Binding a Strand and Its Neighboring Loops on a Rieske Protein

A surface that mixes aliphatic side chains, acidic residues and exposed peptide groups poses a chemical problem: a binder must cover the nonpolar parts while compensating the polar ones for the water it displaces. Here that surface belongs to a Rieske domain-containing protein from Alphaproteobacteria, and the binder is a nanobody. All structures are predicted, and every verdict on binding is computed from them, not measured.

The target sequence is: MNTDAASYIPLLPLADMPDGSVLAVEAAGRSIMLCHFEGRIHALDNMCSHAQEPLACGRMRLGWIACPAHGARFDLETGEALTGPASDPIATYAVRVVDGMIEVAI

The starting nanobody is: QVQLVESGGGMVQPGGSLRLSCAASGFTFSDNMMSWVRRAPGKGPEWVSTIYPDGIRTSYADSVKGRFTISRDNAKNTLYLQMNSLKPEDTALYYCATHIRSGGTLSVHWGQGTQVTVSS

Numbering is sequential along each chain and follows no antibody scheme. In the starting model, the binder's third recognition loop, CDR3, lies along a target strand. Backbone hydrogen bonds join binder Gly104 to target Ala24, binder Leu106 to Ala24 and Glu26, and binder Val108 to Glu26. CDR1 and CDR2 meet the target around Leu11, Asp99 and Met101. Each candidate carries substitutions in the binder and is compared with the parent sequence, meaning the best design so far.

The first candidate combines p.Tyr52Ile in CDR2 with p.Leu106Ile in CDR3 and is predicted to be deleterious. In the parent sequence, Tyr52 rests against target Met101, and Leu106 against target Leu11, Leu23 and Val25. The candidate cannot be placed reliably, so its contacts are unknown. Isoleucine branches nearer the backbone than leucine and may fit differently, but either substitution could be responsible.

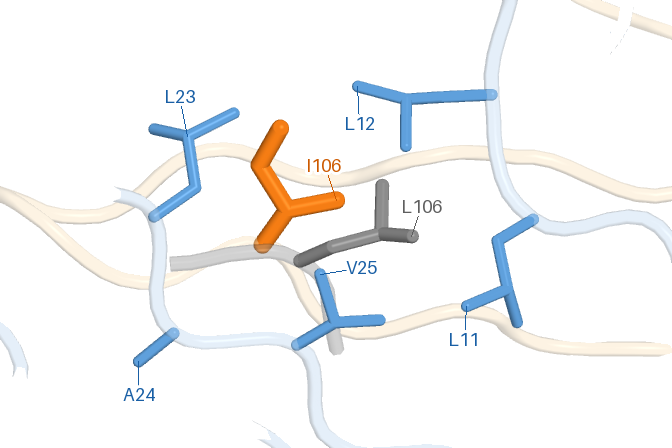
The p.Leu106Ile substitution beside target Leu11, Leu12, Leu23, Ala24 and Val25, with the old side chain gray, the new one orange and target residues blue. Here and below, any dashes link polar atoms that lie close in one sampled model; the text counts only contacts that most of the models share.

Pairing p.Arg57Val in CDR2 with p.Thr105Ser in CDR3 is disfavored by the calculation. Binder Arg57 originally touches target Asp99 and hydrogen-bonds to its backbone, while binder Thr105 lies against target Ala24. No dependable arrangement emerges for the candidate. Valine has no side-chain donor and serine lacks threonine's methyl group, and either loss might matter.

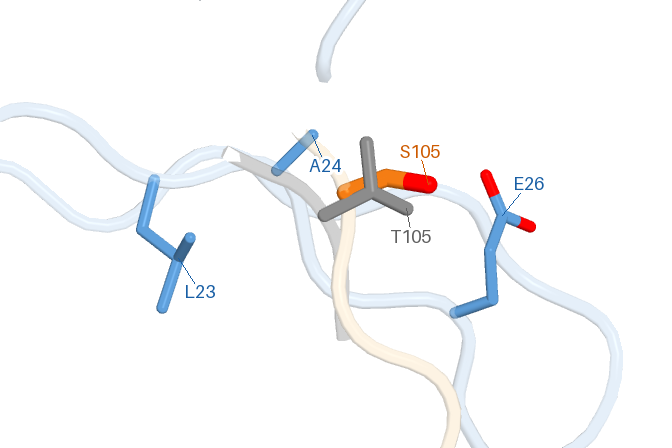
The p.Thr105Ser substitution with target Leu23, Ala24 and Glu26.

The CDR3 pair p.His99Lys and p.Leu106Tyr is expected to reduce affinity sharply. Both original side chains contact target Leu11, and the placement of their replacements is uncertain. A charged amine and a bulky phenol may be awkward partners for this aliphatic patch, though their effects cannot be separated.

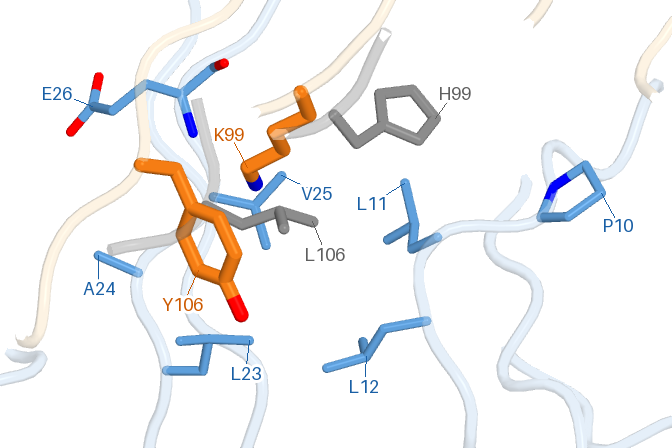
The p.Leu106Tyr and p.His99Lys substitutions, overlaid on the parent pose, near target Pro10 to Leu12 and Leu23 to Glu26.

A candidate with p.Tyr52Asn and p.Arg57Asn is predicted to be deleterious. These CDR2 positions supply contacts with target Met101 and Asp99, respectively. Asparagine can form hydrogen bonds but is shorter than either original residue, so it may not reach. There is no trustworthy model of the complex to check this.

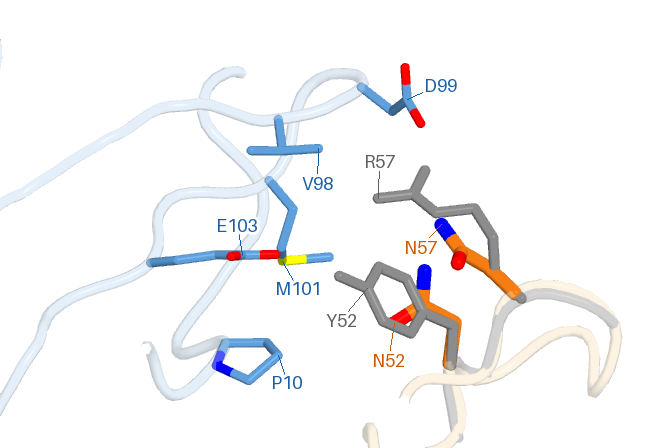
The p.Tyr52Asn and p.Arg57Asn substitutions, overlaid on the parent pose, near target Val98, Asp99 and Met101.

On its own, p.Met33Asp in CDR1 is disfavored by the calculation. The methionine lies against target Leu11 and Met101, whereas the aspartate's position is unresolved. The likely cost is the exchange of a flexible nonpolar chain for a short carboxylate, which is expensive to dehydrate beside hydrophobic neighbors.

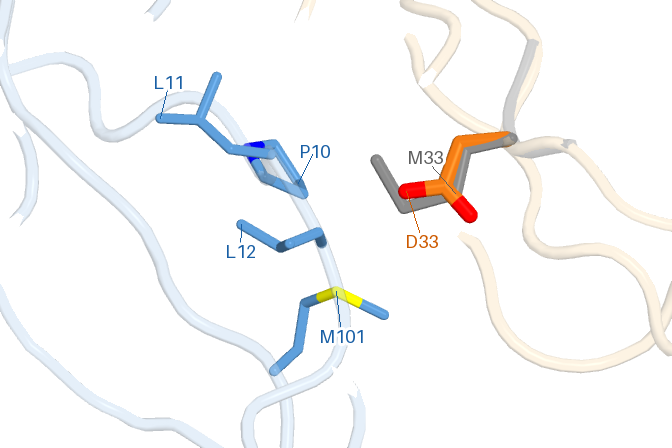
The p.Met33Asp substitution, overlaid on the parent pose, with target Pro10, Leu11, Leu12 and Met101.

The CDR3 substitution p.Gly104Ala is predicted to be neutral. Alanine keeps glycine's backbone hydrogen bond with target Ala24, and because that bond needs no side chain, the extra methyl apparently matters little. The starting design remains the parent sequence.

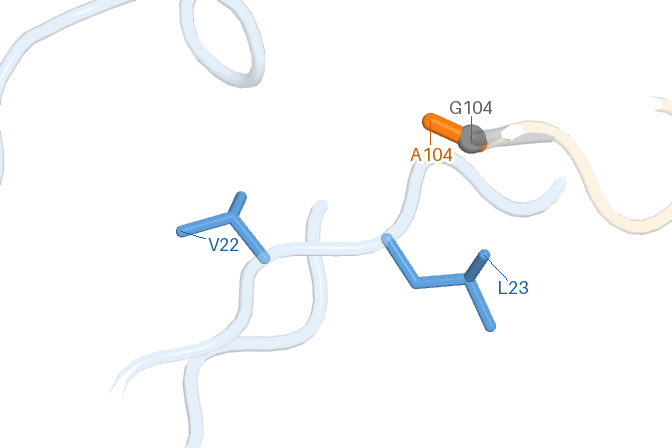
The p.Gly104Ala substitution beside target Val22 and Leu23.

Together, p.Tyr52Phe and p.Arg101Trp are expected to reduce affinity. Binder Arg101, in CDR3, contacts target Leu23 and hydrogen-bonds to the backbone of target Asp16. Tryptophan replaces that flexible cation with a rigid ring system, while phenylalanine removes the hydroxyl from the ring beside target Met101. The candidate's binding mode is uncertain, and neither change can be singled out.

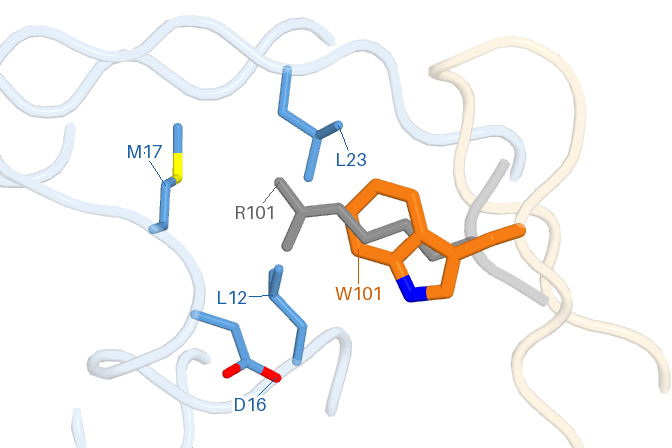
The p.Arg101Trp substitution among target Leu12, Asp16, Met17 and Leu23.

The adjacent substitutions p.Thr105Tyr and p.Leu106Tyr are predicted to be deleterious. Between them, the parent's threonine and leucine cover target Leu11 and the stretch from Leu23 to Val25. Two aromatic rings may be hard to accommodate where the backbones run so close, although no reliable geometry shows such crowding.

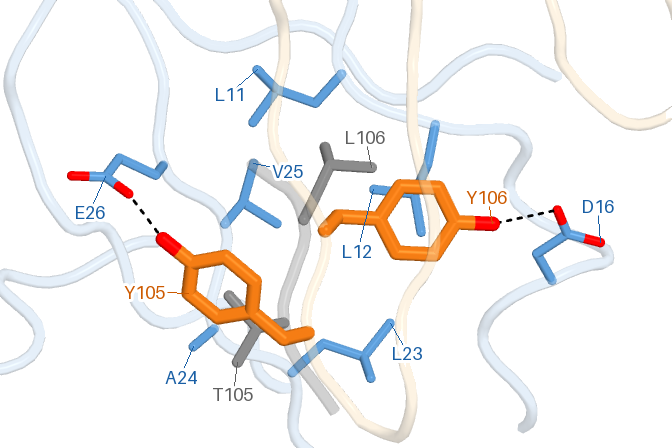
The p.Leu106Tyr and p.Thr105Tyr substitutions near target Leu11, Leu12 and Leu23 to Glu26.

Combining p.Arg57Thr with p.Leu106Asn is strongly disfavored by the calculation. Threonine shortens the side chain that reaches target Asp99, and asparagine puts a polar amide where leucine meets target Leu11, Leu23 and Val25. Both are plausible liabilities, but the new contacts cannot be established.

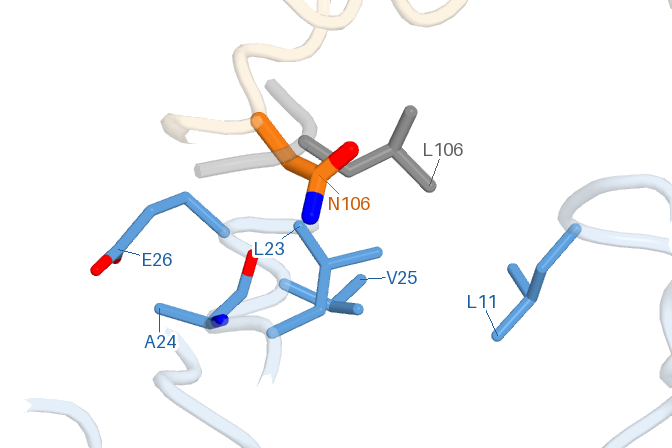
The p.Leu106Asn substitution, overlaid on the parent pose, with target Leu11 and Leu23 to Glu26.

A candidate with p.Tyr52Arg and p.Val108Glu is predicted to be beneficial. Binder Arg52 retains tyrosine's contact with target Met101, adds one with Asp99, and hydrogen-bonds to the target backbone at Val98 and Asp99. Binder Glu108, like valine, touches target Ala27 and bonds through its own backbone to target Glu26. It also lies against Glu26 and forms hydrogen bonds with the target backbone at Ala28 and Gly29.

Elsewhere, binder His99 gains a bond to the backbone of target Glu26, and binder Thr105 leaves target Ala24. Arginine can donate to carbonyls and glutamate can accept from amide NH groups, so both may satisfy exposed loop backbone. Their separate contributions are unknown, and both enter the parent sequence.

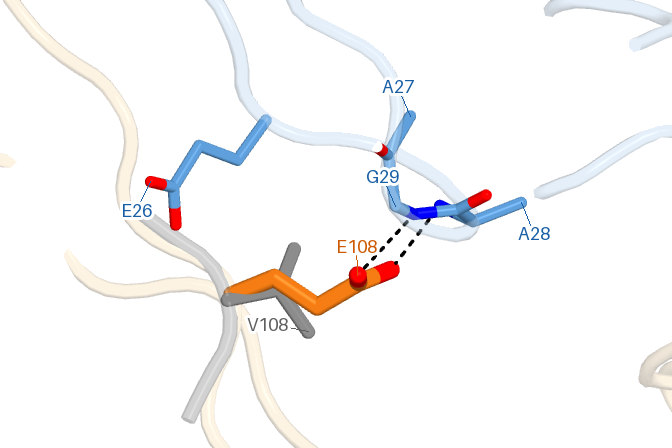
The p.Val108Glu substitution with target Glu26, Ala27, Ala28 and Gly29.

Adding p.Gly104Lys and p.Ser107Phe in CDR3 is expected to reduce affinity. Lysine preserves the backbone bond with target Ala24, and phenylalanine lies against target Glu26, which serine only grazes. Binder Thr105 regains its Ala24 contact, but binder Glu108 loses its hydrogen bonds to target Glu26 and Gly29. The added packing seemingly fails to repay that loss.

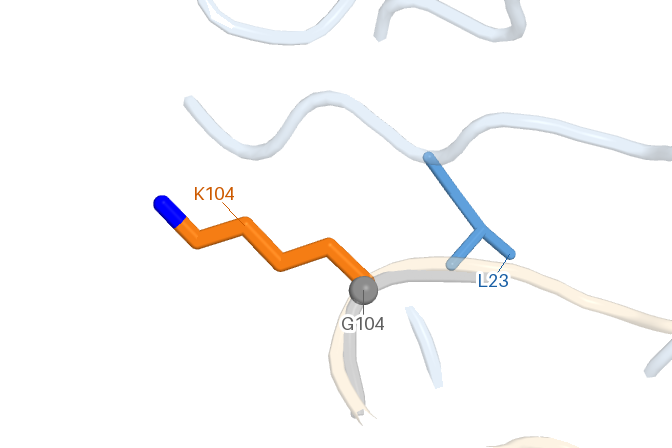
The p.Gly104Lys substitution beside target Leu23.

The single substitution p.Leu106Thr is predicted to be strongly deleterious. In the current parent sequence, this leucine nestles against target Leu11, Leu12 and Val25 while its backbone pairs with Ala24 and Glu26. The candidate has no well-defined placement. Threonine is smaller, more polar and branched near the backbone, and probably cannot cover the same patch.

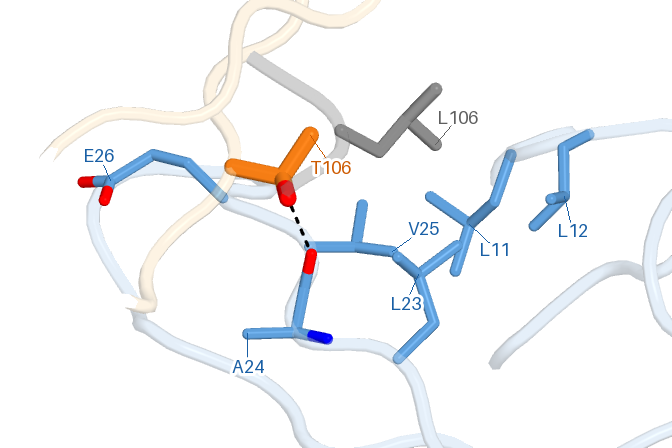
The p.Leu106Thr substitution with target Leu11, Leu12 and Leu23 to Glu26.

At the same position, p.Leu106Lys is heavily disfavored by the calculation. Again no convincing complex results. Lysine has a long hydrocarbon stem, but it is unbranched and ends in a charge, which presumably suits target Leu11, Leu12 and Val25 poorly. Length alone does not appear to replace leucine.

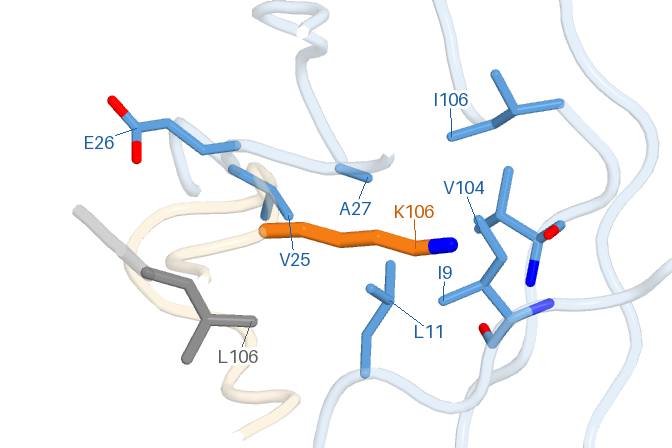
The p.Leu106Lys substitution, overlaid on the parent pose, near target Ile9, Leu11, Val25, Glu26 and Ala27.

Together, p.Arg101Lys and p.Gly104Lys are expected to enhance affinity. Binder Lys101 gives up arginine's hydrogen bond to the backbone of target Asp16, keeps the contact with Leu23 and adds one with Leu12. Binder Lys104 makes the same backbone bond to target Ala24 as glycine. Broader nonpolar contact from the stem of Lys101 could explain the gain, but neither lysine is tested alone. Both are carried forward.

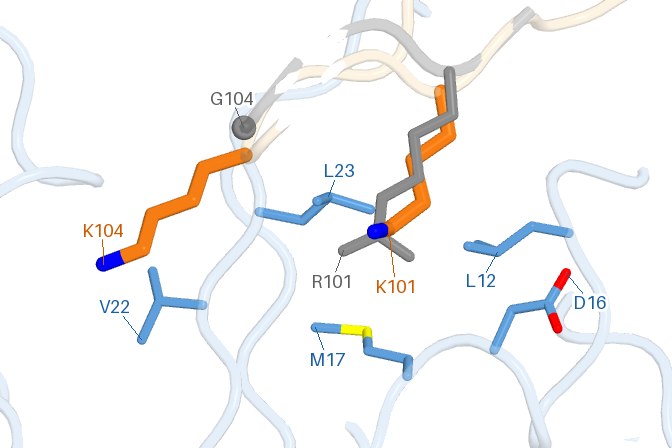
The p.Arg101Lys and p.Gly104Lys substitutions with target Leu12, Asp16, Met17, Val22 and Leu23.

The pair p.Leu106Trp and p.Ser107Gly is expected to reduce affinity greatly. The parent's leucine contacts target Leu11, Leu12, Leu23 and Val25, while its serine just brushes Glu26. An indole may be too large for that space, and glycine may loosen the paired backbone. Without a credible docked structure, both ideas remain inferences.

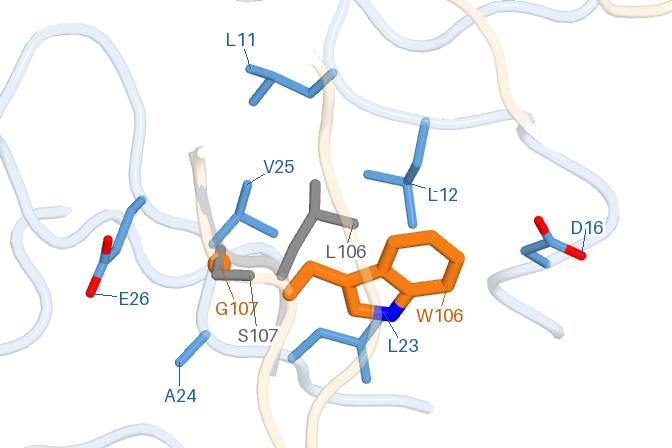
The p.Leu106Trp and p.Ser107Gly substitutions near target Leu11, Leu12 and Leu23 to Glu26.

On its own, p.Thr50Val in CDR2 is favored by the calculation. Threonine scarcely reaches target Pro10, whereas valine sits against it. Replacing a hydroxyl with a methyl preserves shape and probably suits the nonpolar proline ring better. Binder framework residue Trp47 also gains contact with target Ala28, and binder His99 gains a hydrogen bond to the Pro10 backbone. Val50 joins the parent sequence.

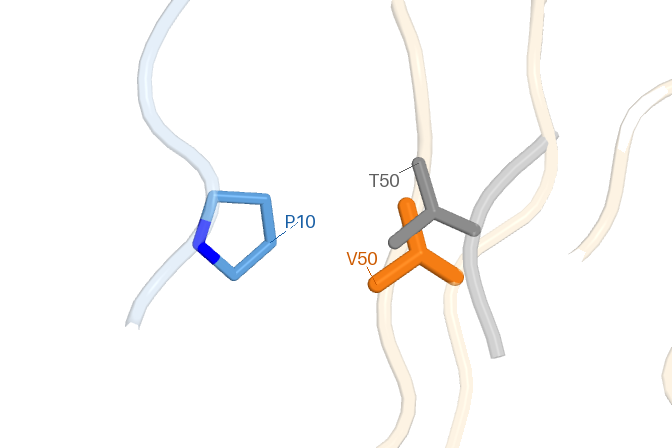
The p.Thr50Val substitution beside target Pro10.

Combining the reversion p.Lys104Gly with p.Glu108Thr is predicted to be strongly deleterious. Backbone bonds to target Ala24 and Glu26 are still present, but threonine lacks glutamate's packing against Glu26 and Ala27 and its bonds to Ala28 and Gly29. The binder shifts: its Trp47 leaves target Ala28, its Lys101 leaves target Leu12, and its His99 loses the bond to target Glu26. Renewed contact between binder Thr105 and target Ala24 apparently does not compensate.

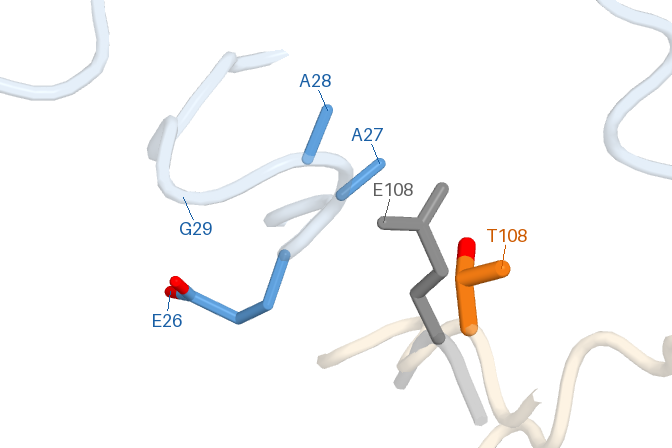
The p.Glu108Thr substitution with target Glu26, Ala27, Ala28 and Gly29.

Pairing p.Lys104Gly with p.Glu108Ile is disfavored by the calculation. Glycine keeps the bond to target Ala24, but isoleucine retains only the contact with target Ala27. In the shifted complex, binder Arg52 touches target Pro13, and binder His99 and Lys101 bond to the target backbone at Leu11 and Asp16, respectively. Meanwhile binder Met33, Trp47 and His99 lose their respective links to target Pro10, Ala28 and Glu26. Glutamate may help hold the binder's orientation, though both candidates that remove it also remove Lys104.

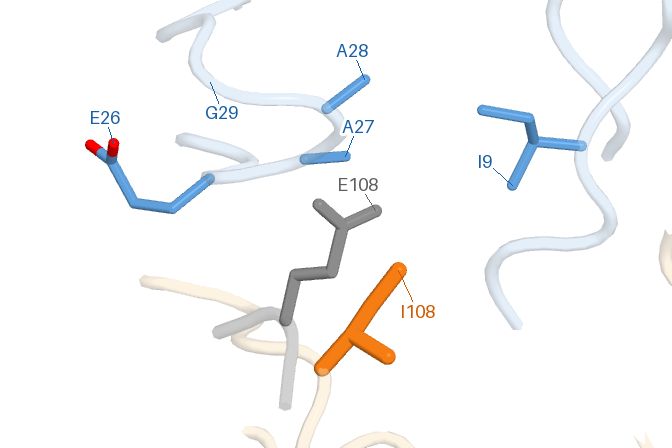
The p.Glu108Ile substitution with target Ile9 and Glu26 to Gly29.

The best design overall carries p.Thr50Val, p.Tyr52Arg, p.Arg101Lys, p.Gly104Lys and p.Val108Glu. It is strongly favored over the start by the calculation, and its interface is modelled with confidence.

Its sequence is: QVQLVESGGGMVQPGGSLRLSCAASGFTFSDNMMSWVRRAPGKGPEWVSVIRPDGIRTSYADSVKGRFTISRDNAKNTLYLQMNSLKPEDTALYYCATHIKSGKTLSEHWGQGTQVTVSS

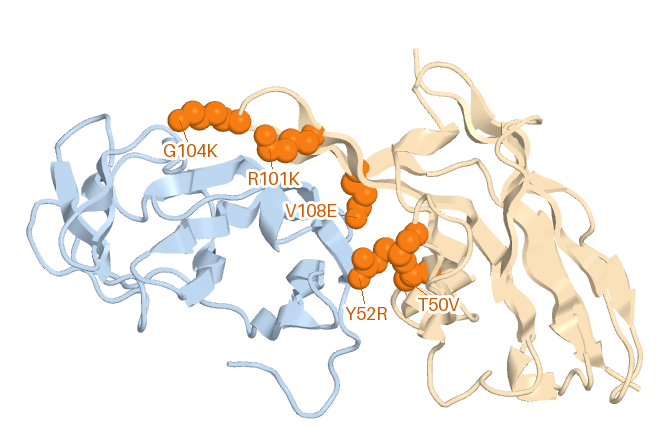
The whole final complex, with the target pale blue, the binder pale orange and side chains that differ from the start as orange spheres.

For this target, the predictions favor a CDR3 that pairs its backbone with target Ala24 and Glu26 and sets a leucine, at binder position 106, against target Leu11, Leu12 and Val25. Nearby they favor nonpolar side chains: binder Met33 against target Pro10, Leu11 and Met101, and binder Val50 against Pro10. Binder Trp47, never varied, extends this cover over target Ile9, Pro10 and Ala28.

Around that core, the favored design directs polar side chains at the target backbone, with binder Arg52 reaching Asp99, binder His99 reaching Pro10 and Glu26, and binder Glu108 reaching Ala28 and Gly29. Binder Lys101 lies across target Leu12 and Leu23. These preferences rest on paired substitutions and are less certain individually. Binder position 104 interacts through its backbone and appears more permissive. The predictions argue against a carboxylate at binder position 33, polar or charged residues at 106 and, more tentatively, aromatic bulk at 106 or shorter side chains at 57 and 108.